The target was the bacterial cell division protein DedD.

Target sequence: MSKRPTWDAYFLGLMHEVSKRATCDRGRSGCIVVQGKQIVCSGYVGSPPGLPHCDEVGHLMKKITDGAGNASDHCLRTIHAEQNAIAQAARHGISLEGATLYCRMEPCRRCAMLIMASGVKRVVCEKRYHSGQETREMFSAGGITLEVIEDVVLGYE

Starting nanobody, numbered sequentially along its chain: AVQLQASGGGFVQPGGSLRLSCAASGFLDDINLIGWFRQAPGKEREFVSAILLGVDLPYYADSVKGRFTISRDNSKNTVYLQMNSLRAEDTATYYCAAAQGLSMEEEDFDYWGQGTQVTVSS

Predicted starting complex, target first:
């Protein structure tokens, strides 16, 4: 089909390309933040500048239990794509007020808090985070639209 | 208006393969997704797979990941579902559908084709 993608499809495609730069094989994740149909910042999973990446020295895993009692394994070596995108905006003095954020997975609790504080108003992601109930509640309370593409399919939860 | 024509169903033994085709026509400018749902007798219709048009990002239900592949031809208005390693539980009527939104919920798909029967039986 020779079809011009919609704006959302276009930015999801670009977010996937950004994800290819991730330096952690546990999950290649990228993030794009958009205002007025312009990409204003981006980020991908990776270690902070000056520290070794997971691809070089392996993962630093820790089991973390969320407020709902769900346990999950987290790599402590890397910054999440959403966090890196917001840090880029801060470093360059870019306002994210009213923006749409595209990412692969429903933001974890801490990423959700940063997204809310940044002024982002809409989040589009591909997959539900299994401990994401807090994120859904926070975004609902804060008037932030969350769209999860595959969660409806995987909504056995 | 969008018209969808599904084909390629049939009978196959467990472990076999089939390829479904969905020919799309009409005004596709606002369509985000073309995909497949299936319905077994006595069950609700369930999502199988969809492709995000233009950028061709694929999405799969967990029950079919690794066995099914959705794709689109470069120059055609046709979406394919390659079904490998078929199991008895894959027996269903398969429907092609198109959505203007990003949701994979059945109710959010705006256009539906006629079903094609897939039967997996020894």
């Amino acid at each position: 089909m020779s079809k011009r993608p919609t704006w959302d499809a276009y930015f999801l495609g670009l977010m996937h390309e950004v994800s290819k730069r991730a330096t952690c094989d546990r999950g290649r994740s990228g993030c794009i933040v958009v205002q007025g149909k312009q990409i204003v910042c981006s980020g991908y999973v990776g270690s902070p500048p000056g520290l070794p990446h997971c691809d070089e020295v392996g993962h630093l895993m820790k089991k973390i239990t969320d407020g709902a009692g769900n346990a999950s394994d987290h790599c402590l070596r890397t910054i999440h794509a959403e966090q890196n995108a917001i840090a880029q905006a801060a470093r360059h003095g870019i306002s994210l007020e009213g923006a749409t954020l595209y990412c692969r997975m429903e933001p974890c609790r801490r990423c959700a808090m940063l997204i809310m504080a940044s002024g982002v108003k809409r989040v589009v992601c591909e997959k539900r985070y299994h401990s994401g109930q807090e994120t859904r509640e926070m975004f609902s309370a804060g008037g932030i639209t969350l769209e999860v593409i595959e969660d409806v399919v995987l909504g056995y939860e | 208006a969008v018209q969808l024509q599904a084909s390629g169903g049939g009978f196959v033994q467990p472990g076999g393969s089939l390829r479904l085709s969905c020919a799309a026509s009409g005004f596709l400018d606002d369509i985000n997704l073309i995909g497949w749902f299936r319905q077994a007798p006595g069950k609700e219709r369930e999502f199988v797979s969809a492709i995000l048009l233009g950028v061709d990002l694929p999405y799969y239900a967990d029950s079919v990941k690794g066995r099914f592949t959705i794709s689109r031809d470069n120059s055609k208005n046709t979406v394919y579902l390659q079904m490998n390693s078929l199991r008895a539980e894959d027996t269903a009527t398969y429907y092609c559908a198109a959505a203007q939104g990003l949701s994979m919920e059945e109710e959010d798909f705006d256009y539906w084709g006629q079903g094609t029967q897939v039967t997996v039986s020894s």

All structures and outcomes here were computed rather than measured, with the effect of each substitution judged from a prediction of the complex.

## Leu57 to Ile

Changing Leu57 to Ile, in the binder's CDR2 loop, was predicted to improve binding. Both side chains rested against His16, on a helix of the target. The two are equal in size and similarly hydrophobic, so the gain probably came from shape: isoleucine branches closer to the backbone and may have fitted that surface more neatly. This variant became the baseline, the design against which the next was compared.

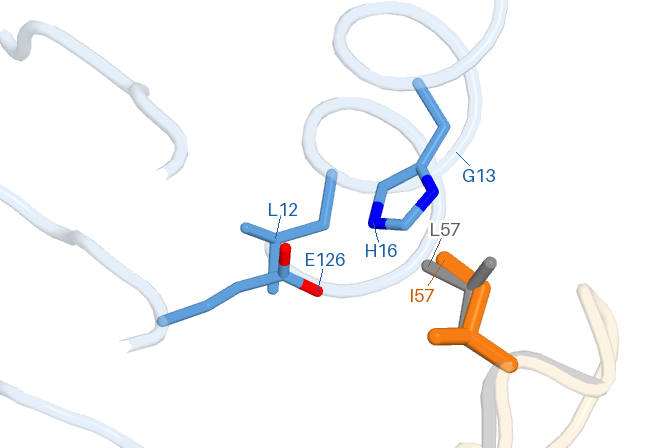
Leu57 to Ile, with the old side chain in gray, the new one in orange and target residues Leu12, Gly13, His16 and Glu126 in blue. Throughout, dashed lines are the polar contacts of just the one model drawn; some don't hold up in repeat predictions, and the text doesn't count them.

## Asp29 to Gln

The CDR1 substitution Asp29 to Gln ranked lower than the baseline and was dropped. Asp29 had made a backbone hydrogen bond to the target's Lys3, whereas glutamine only grazed Lys3 and Thr6. The binder's neighboring Leu28 also lost its packing against Lys3. The negative charge of aspartate may have helped hold this loop beside the lysine.

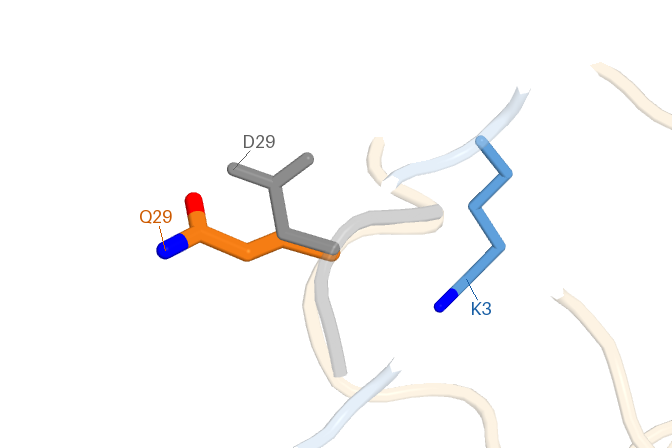
Asp29 to Gln, shown with the target's Lys3.

## Leu52 to Asn

Predicted affinity fell sharply with Leu52 to Asn in CDR2. Leucine had packed against Ala9 and Leu12 on the target helix, and the variant could not be placed reliably on the target. A shorter, polar amide was presumably a poor partner for two side chains that offer no hydrogen bonds. Leu52 was retained.

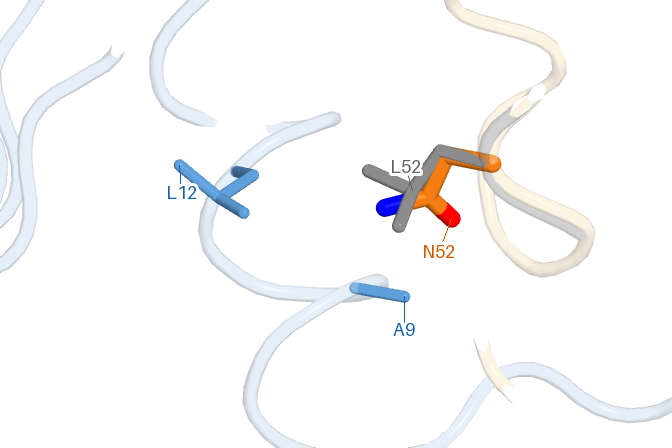
Leu52 to Asn, superimposed on the baseline's pose beside target residues Ala9 and Leu12.

## Leu28 to Met

With Leu28 to Met in CDR1, predicted binding was essentially unchanged. In the baseline, Leu28 lay against the target's Lys3 and formed a backbone hydrogen bond with it, while methionine made only marginal contact. That these interactions could fade at no clear cost suggested that they contributed little. The baseline kept its leucine.

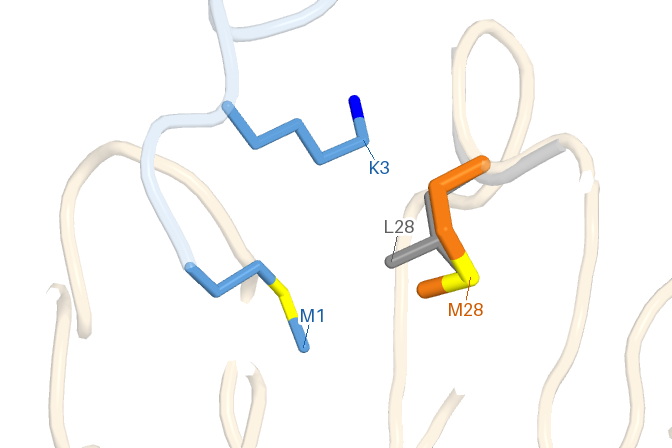
Leu28 to Met, with Met1 and Lys3 of the target.

## Ile57 to His

A further CDR2 variant, Ile57 to His, ranked far lower. Isoleucine had packed against the target's His16, but with histidine the prediction settled on no dependable binding arrangement. A flat, polar ring probably could not replace the compact hydrocarbon surface of isoleucine, which stayed in the baseline.

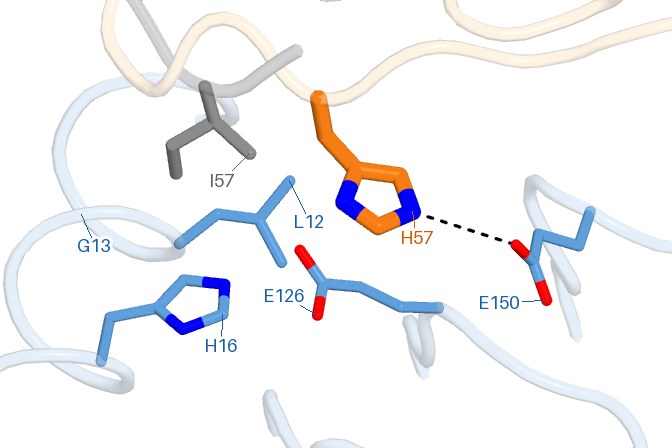
Ile57 to His among target residues Leu12, Gly13, His16, Glu126 and Glu150.

## Leu102 to Arg

In CDR3, Leu102 to Arg was predicted to impair binding severely and was not kept. Leucine had touched Asp8 and Leu12 on the target helix as well as Ile149 in a target loop. Although arginine might in principle pair with Asp8, no trustworthy complex emerged. The likely difficulty was fitting a long, charged side chain between hydrophobic neighbors.

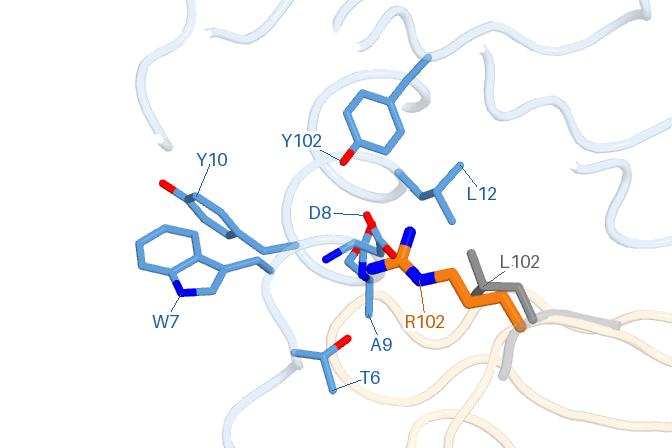
Leu102 to Arg, overlaid on the baseline's pose, with target residues including Thr6, Asp8, Ala9 and Leu12.

## Val55 to Ile

Changing Val55 to Ile in CDR2 caused a large fall in predicted affinity. Valine had sat against the target's Pro5, Ala9 and Gly13, and with isoleucine the binder's placement became uncertain. Small residues such as alanine and glycine let a partner come very close to a helix, so there may have been no room for even one more carbon. Val55 remained.

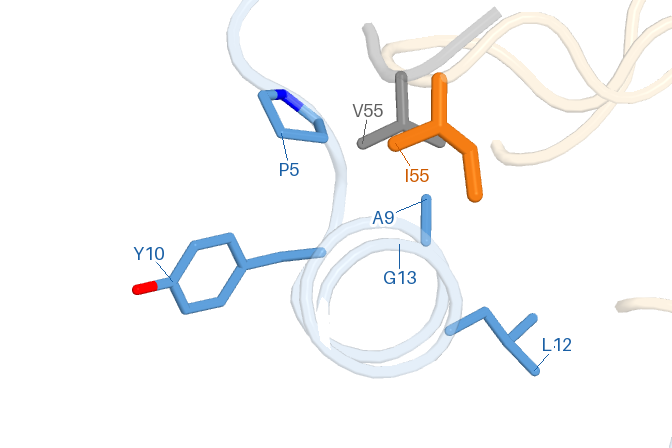
Val55 to Ile, with target residues Pro5, Ala9, Tyr10, Leu12 and Gly13.

## Glu105 to Arg

The charge reversal Glu105 to Arg, in CDR3, was predicted to boost binding. Glutamate had only brushed the target's Asp151, whereas arginine packed against it, and the binder's Met104 gained a contact with the target's Glu150. No salt bridge was modelled, but a positive side chain plausibly suited this acidic loop better than a negative one. Arg105 joined Ile57 in the new baseline.

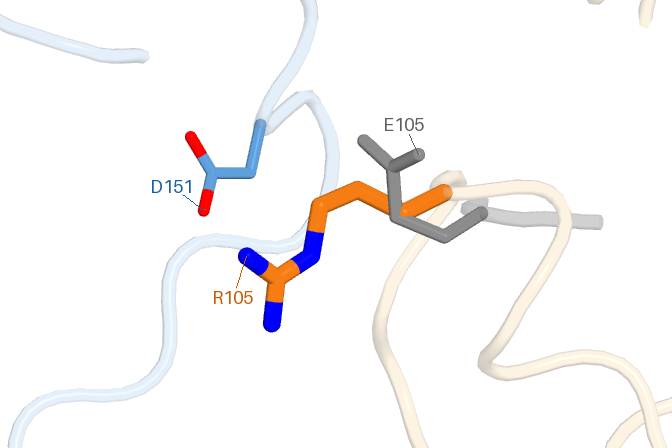
Glu105 to Arg beside the target's Asp151.

## Val55 to Lys

The variant carrying Val55 to Lys in CDR2 ranked far below the new baseline and was discarded. Valine's close fit against the target's Pro5, Ala9 and Gly13 gave way to a complex too uncertain to interpret. Lysine, like isoleucine, is larger than valine, and it also brought a charge to what appeared to be a cramped, nonpolar site.

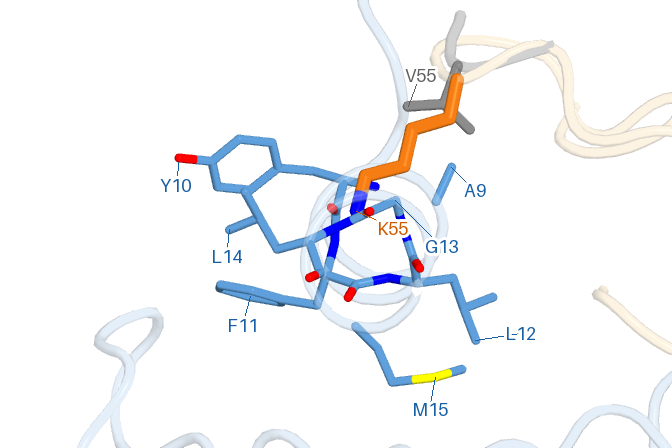
Val55 to Lys, placed on the baseline's pose alongside the target segment from Ala9 to Met15.

## Leu53 to Tyr

Predicted affinity held roughly steady after Leu53 to Tyr in CDR2. Leucine had leaned on the target's Lys3, while tyrosine made only glancing contact with Pro5 and Ala9. Elsewhere, the binder's Leu102 exchanged its contact with target Leu12 for one with Ile149. Position 53 seemed to have room for a ring without profiting from it, and the baseline was left as it stood.

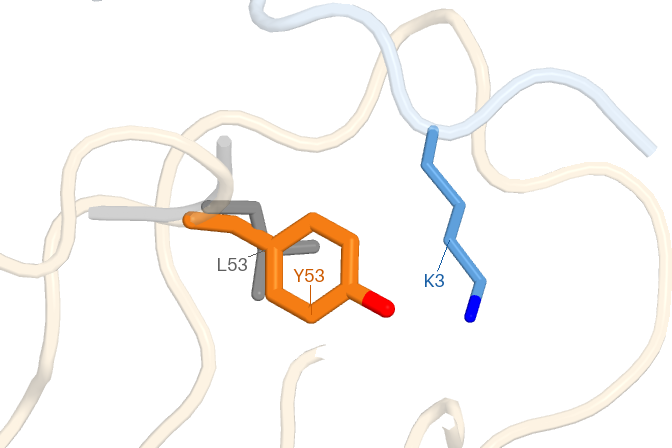
Leu53 to Tyr, shown with Lys3 of the target.

## Leu53 to Ala

Shortening the same residue, Leu53 to Ala, made no appreciable difference to the ranking. Alanine gave up the packing on the target's Lys3 and scarcely reached Pro5 and Ala9, and the binder's Leu102 lost contact with target Leu12. With both a larger and a smaller residue tolerated, this side chain appeared to matter little. The substitution was not carried forward.

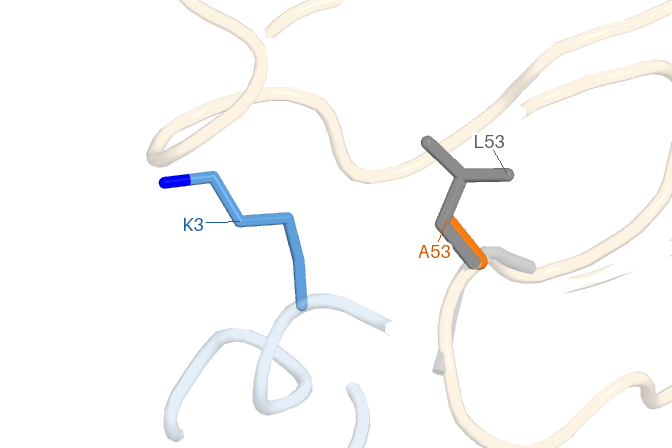
Leu53 to Ala near the target's Lys3.

## Ser103 to Glu

Ser103 to Glu, in CDR3, was predicted to diminish binding, so serine stayed. It had been in only faint contact with the target's Val148 and Ile149, and glutamate added a hydrogen bond to the backbone of Val148. That bond may have been outweighed by the cost of taking a carboxylate partly out of water near the target's acidic Glu147, Glu150 and Asp151.

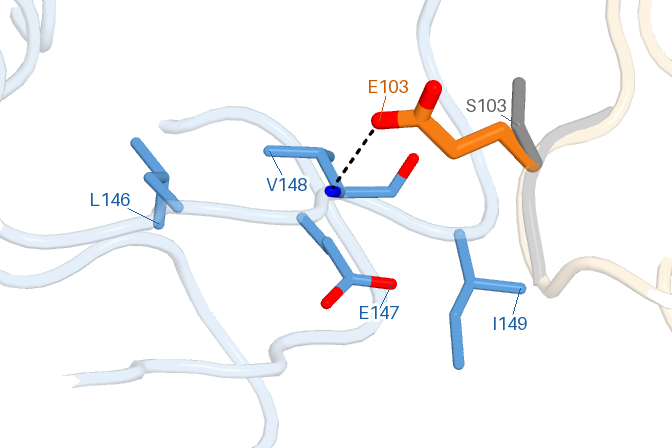
Ser103 to Glu, with target residues Leu146, Glu147, Val148 and Ile149.

## Leu52 to Asp

A steep drop in predicted affinity followed Leu52 to Asp in CDR2, and the variant was set aside. As with asparagine, removing the leucine that covered the target's Ala9 and Leu12 left no well-defined complex. Since the neutral amide and the charged acid both fared badly, the common cause was probably the loss of hydrophobic packing.

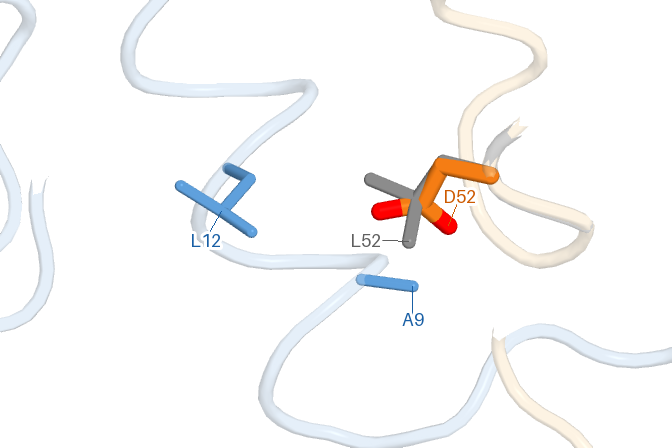
Leu52 to Asp, superimposed on the baseline's pose, with the target's Ala9 and Leu12.

## Ile57 to Trp

The bulky CDR2 substitution Ile57 to Trp ranked much lower and was rejected. Tryptophan kept the contact with the target's His16 and extended to Leu12, Gly13 and Glu126. However, the binder's Leu52 lost its packing on target Ala9 and Leu12, and its Ile31 lost a backbone hydrogen bond to target Lys3. The large ring seemed to win local contacts by displacing more valuable ones.

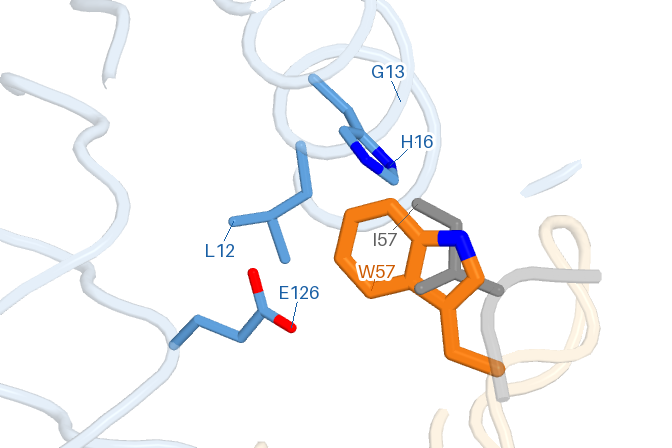
Ile57 to Trp, with Leu12, Gly13, His16 and Glu126 of the target.

## Ile57 to Thr

At the same position, Ile57 to Thr was predicted to diminish binding greatly. Where isoleucine had packed against the target's His16, threonine only skimmed His16 and Glu126. Threonine branches at the same carbon but is shorter and bears a hydroxyl, which suggested that branching was of little use without enough hydrophobic bulk. Isoleucine was kept.

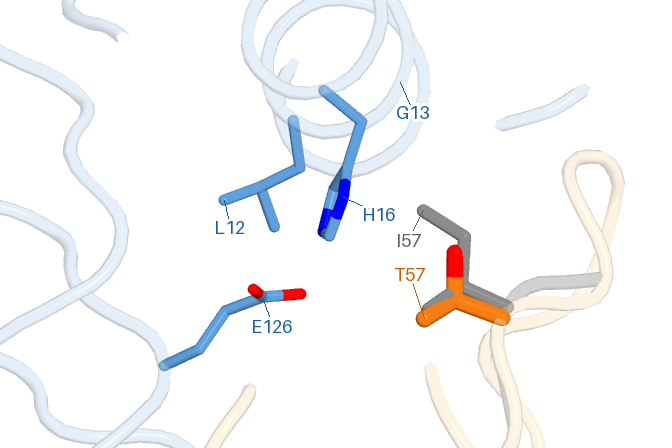
Ile57 to Thr, with target residues Leu12, Gly13, His16 and Glu126.

## Ile57 to Met

Predicted affinity fell with Ile57 to Met, though less than with histidine, tryptophan or threonine. Methionine preserved the packing on the target's His16 and added a contact with Leu12. Its hydrophobic character may have limited the loss, while its flexible, unbranched chain may have been more costly to fix in place. The baseline again retained Ile57.

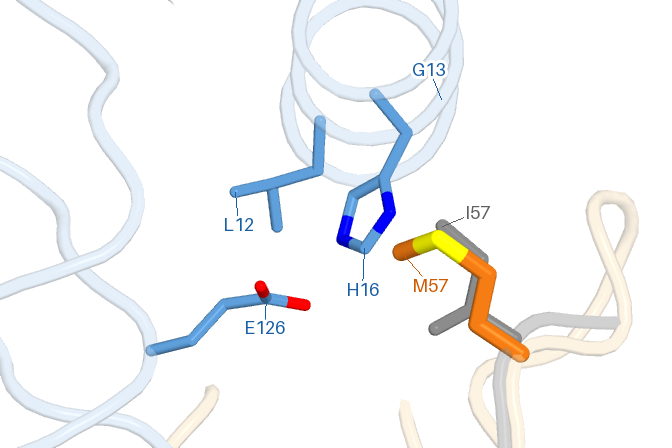
Ile57 to Met beside the target's Leu12, Gly13, His16 and Glu126.

## Leu33 to Tyr

The CDR1 variant Leu33 to Tyr ranked higher and became the baseline. Leucine had made no consistent contact with the target, and tyrosine only just reached Ile149. Meanwhile, the binder's Leu102, Met104 and Arg105 lost their packing against the target's Leu12, Glu150 and Asp151, respectively. These contacts did not explain the improvement.

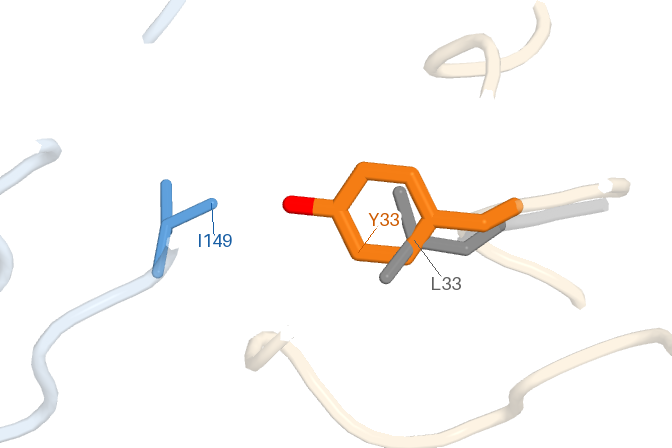
Leu33 to Tyr, shown with the target's Ile149.

## The design and its interface

The best design overall combined Leu57 to Ile, Glu105 to Arg and Leu33 to Tyr. It ranked far higher than the starting nanobody, and its interface was predicted with confidence.

Final sequence: AVQLQASGGGFVQPGGSLRLSCAASGFLDDINYIGWFRQAPGKEREFVSAILLGVDIPYYADSVKGRFTISRDNSKNTVYLQMNSLRAEDTATYYCAAAQGLSMREEDFDYWGQGTQVTVSS

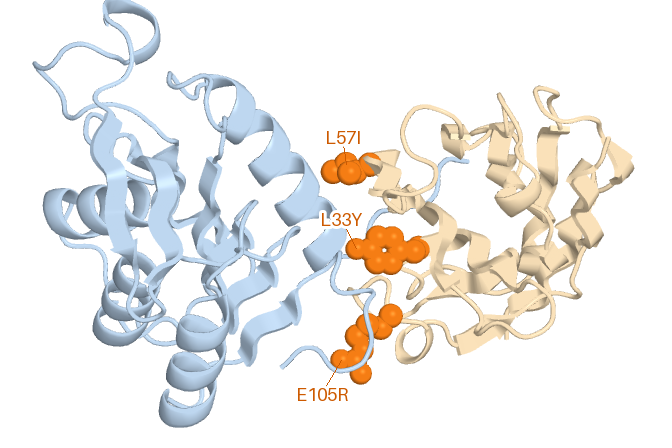
The whole final complex, with the target in pale blue, the binder in pale orange and the side chains that differ from the start as orange spheres.

The predictions chiefly favored aliphatic side chains of well-matched size against the target's helical surface from Asp8 to His16. On the binder, that meant leucine at 52 and 102, a small valine at 55 and isoleucine at 57. Every polar or charged replacement tried at these four positions ranked far lower. So did extra hydrophobic bulk, whether isoleucine at 55 or tryptophan at 57.

Around this core, the binder's CDR1 formed hydrogen bonds to the target's Lys3 and Thr6, and aspartate was preferred to glutamine at 29. The binder's Tyr59 was hydrogen bonded to target Glu126, and its Met104 paired backbone to backbone with target Ile149, although neither position was varied. Binder positions 28 and 53 tolerated the substitutions tried, and tyrosine was favored over leucine at 33 for reasons that remained unclear.

Near the target's acidic stretch from Glu147 to Asp151, the predictions preferred arginine at 105 and serine at 103 to glutamate at either. The favored binder thus had a snug hydrophobic center, free of added polarity or bulk, and avoided negative charge where CDR3 met that stretch.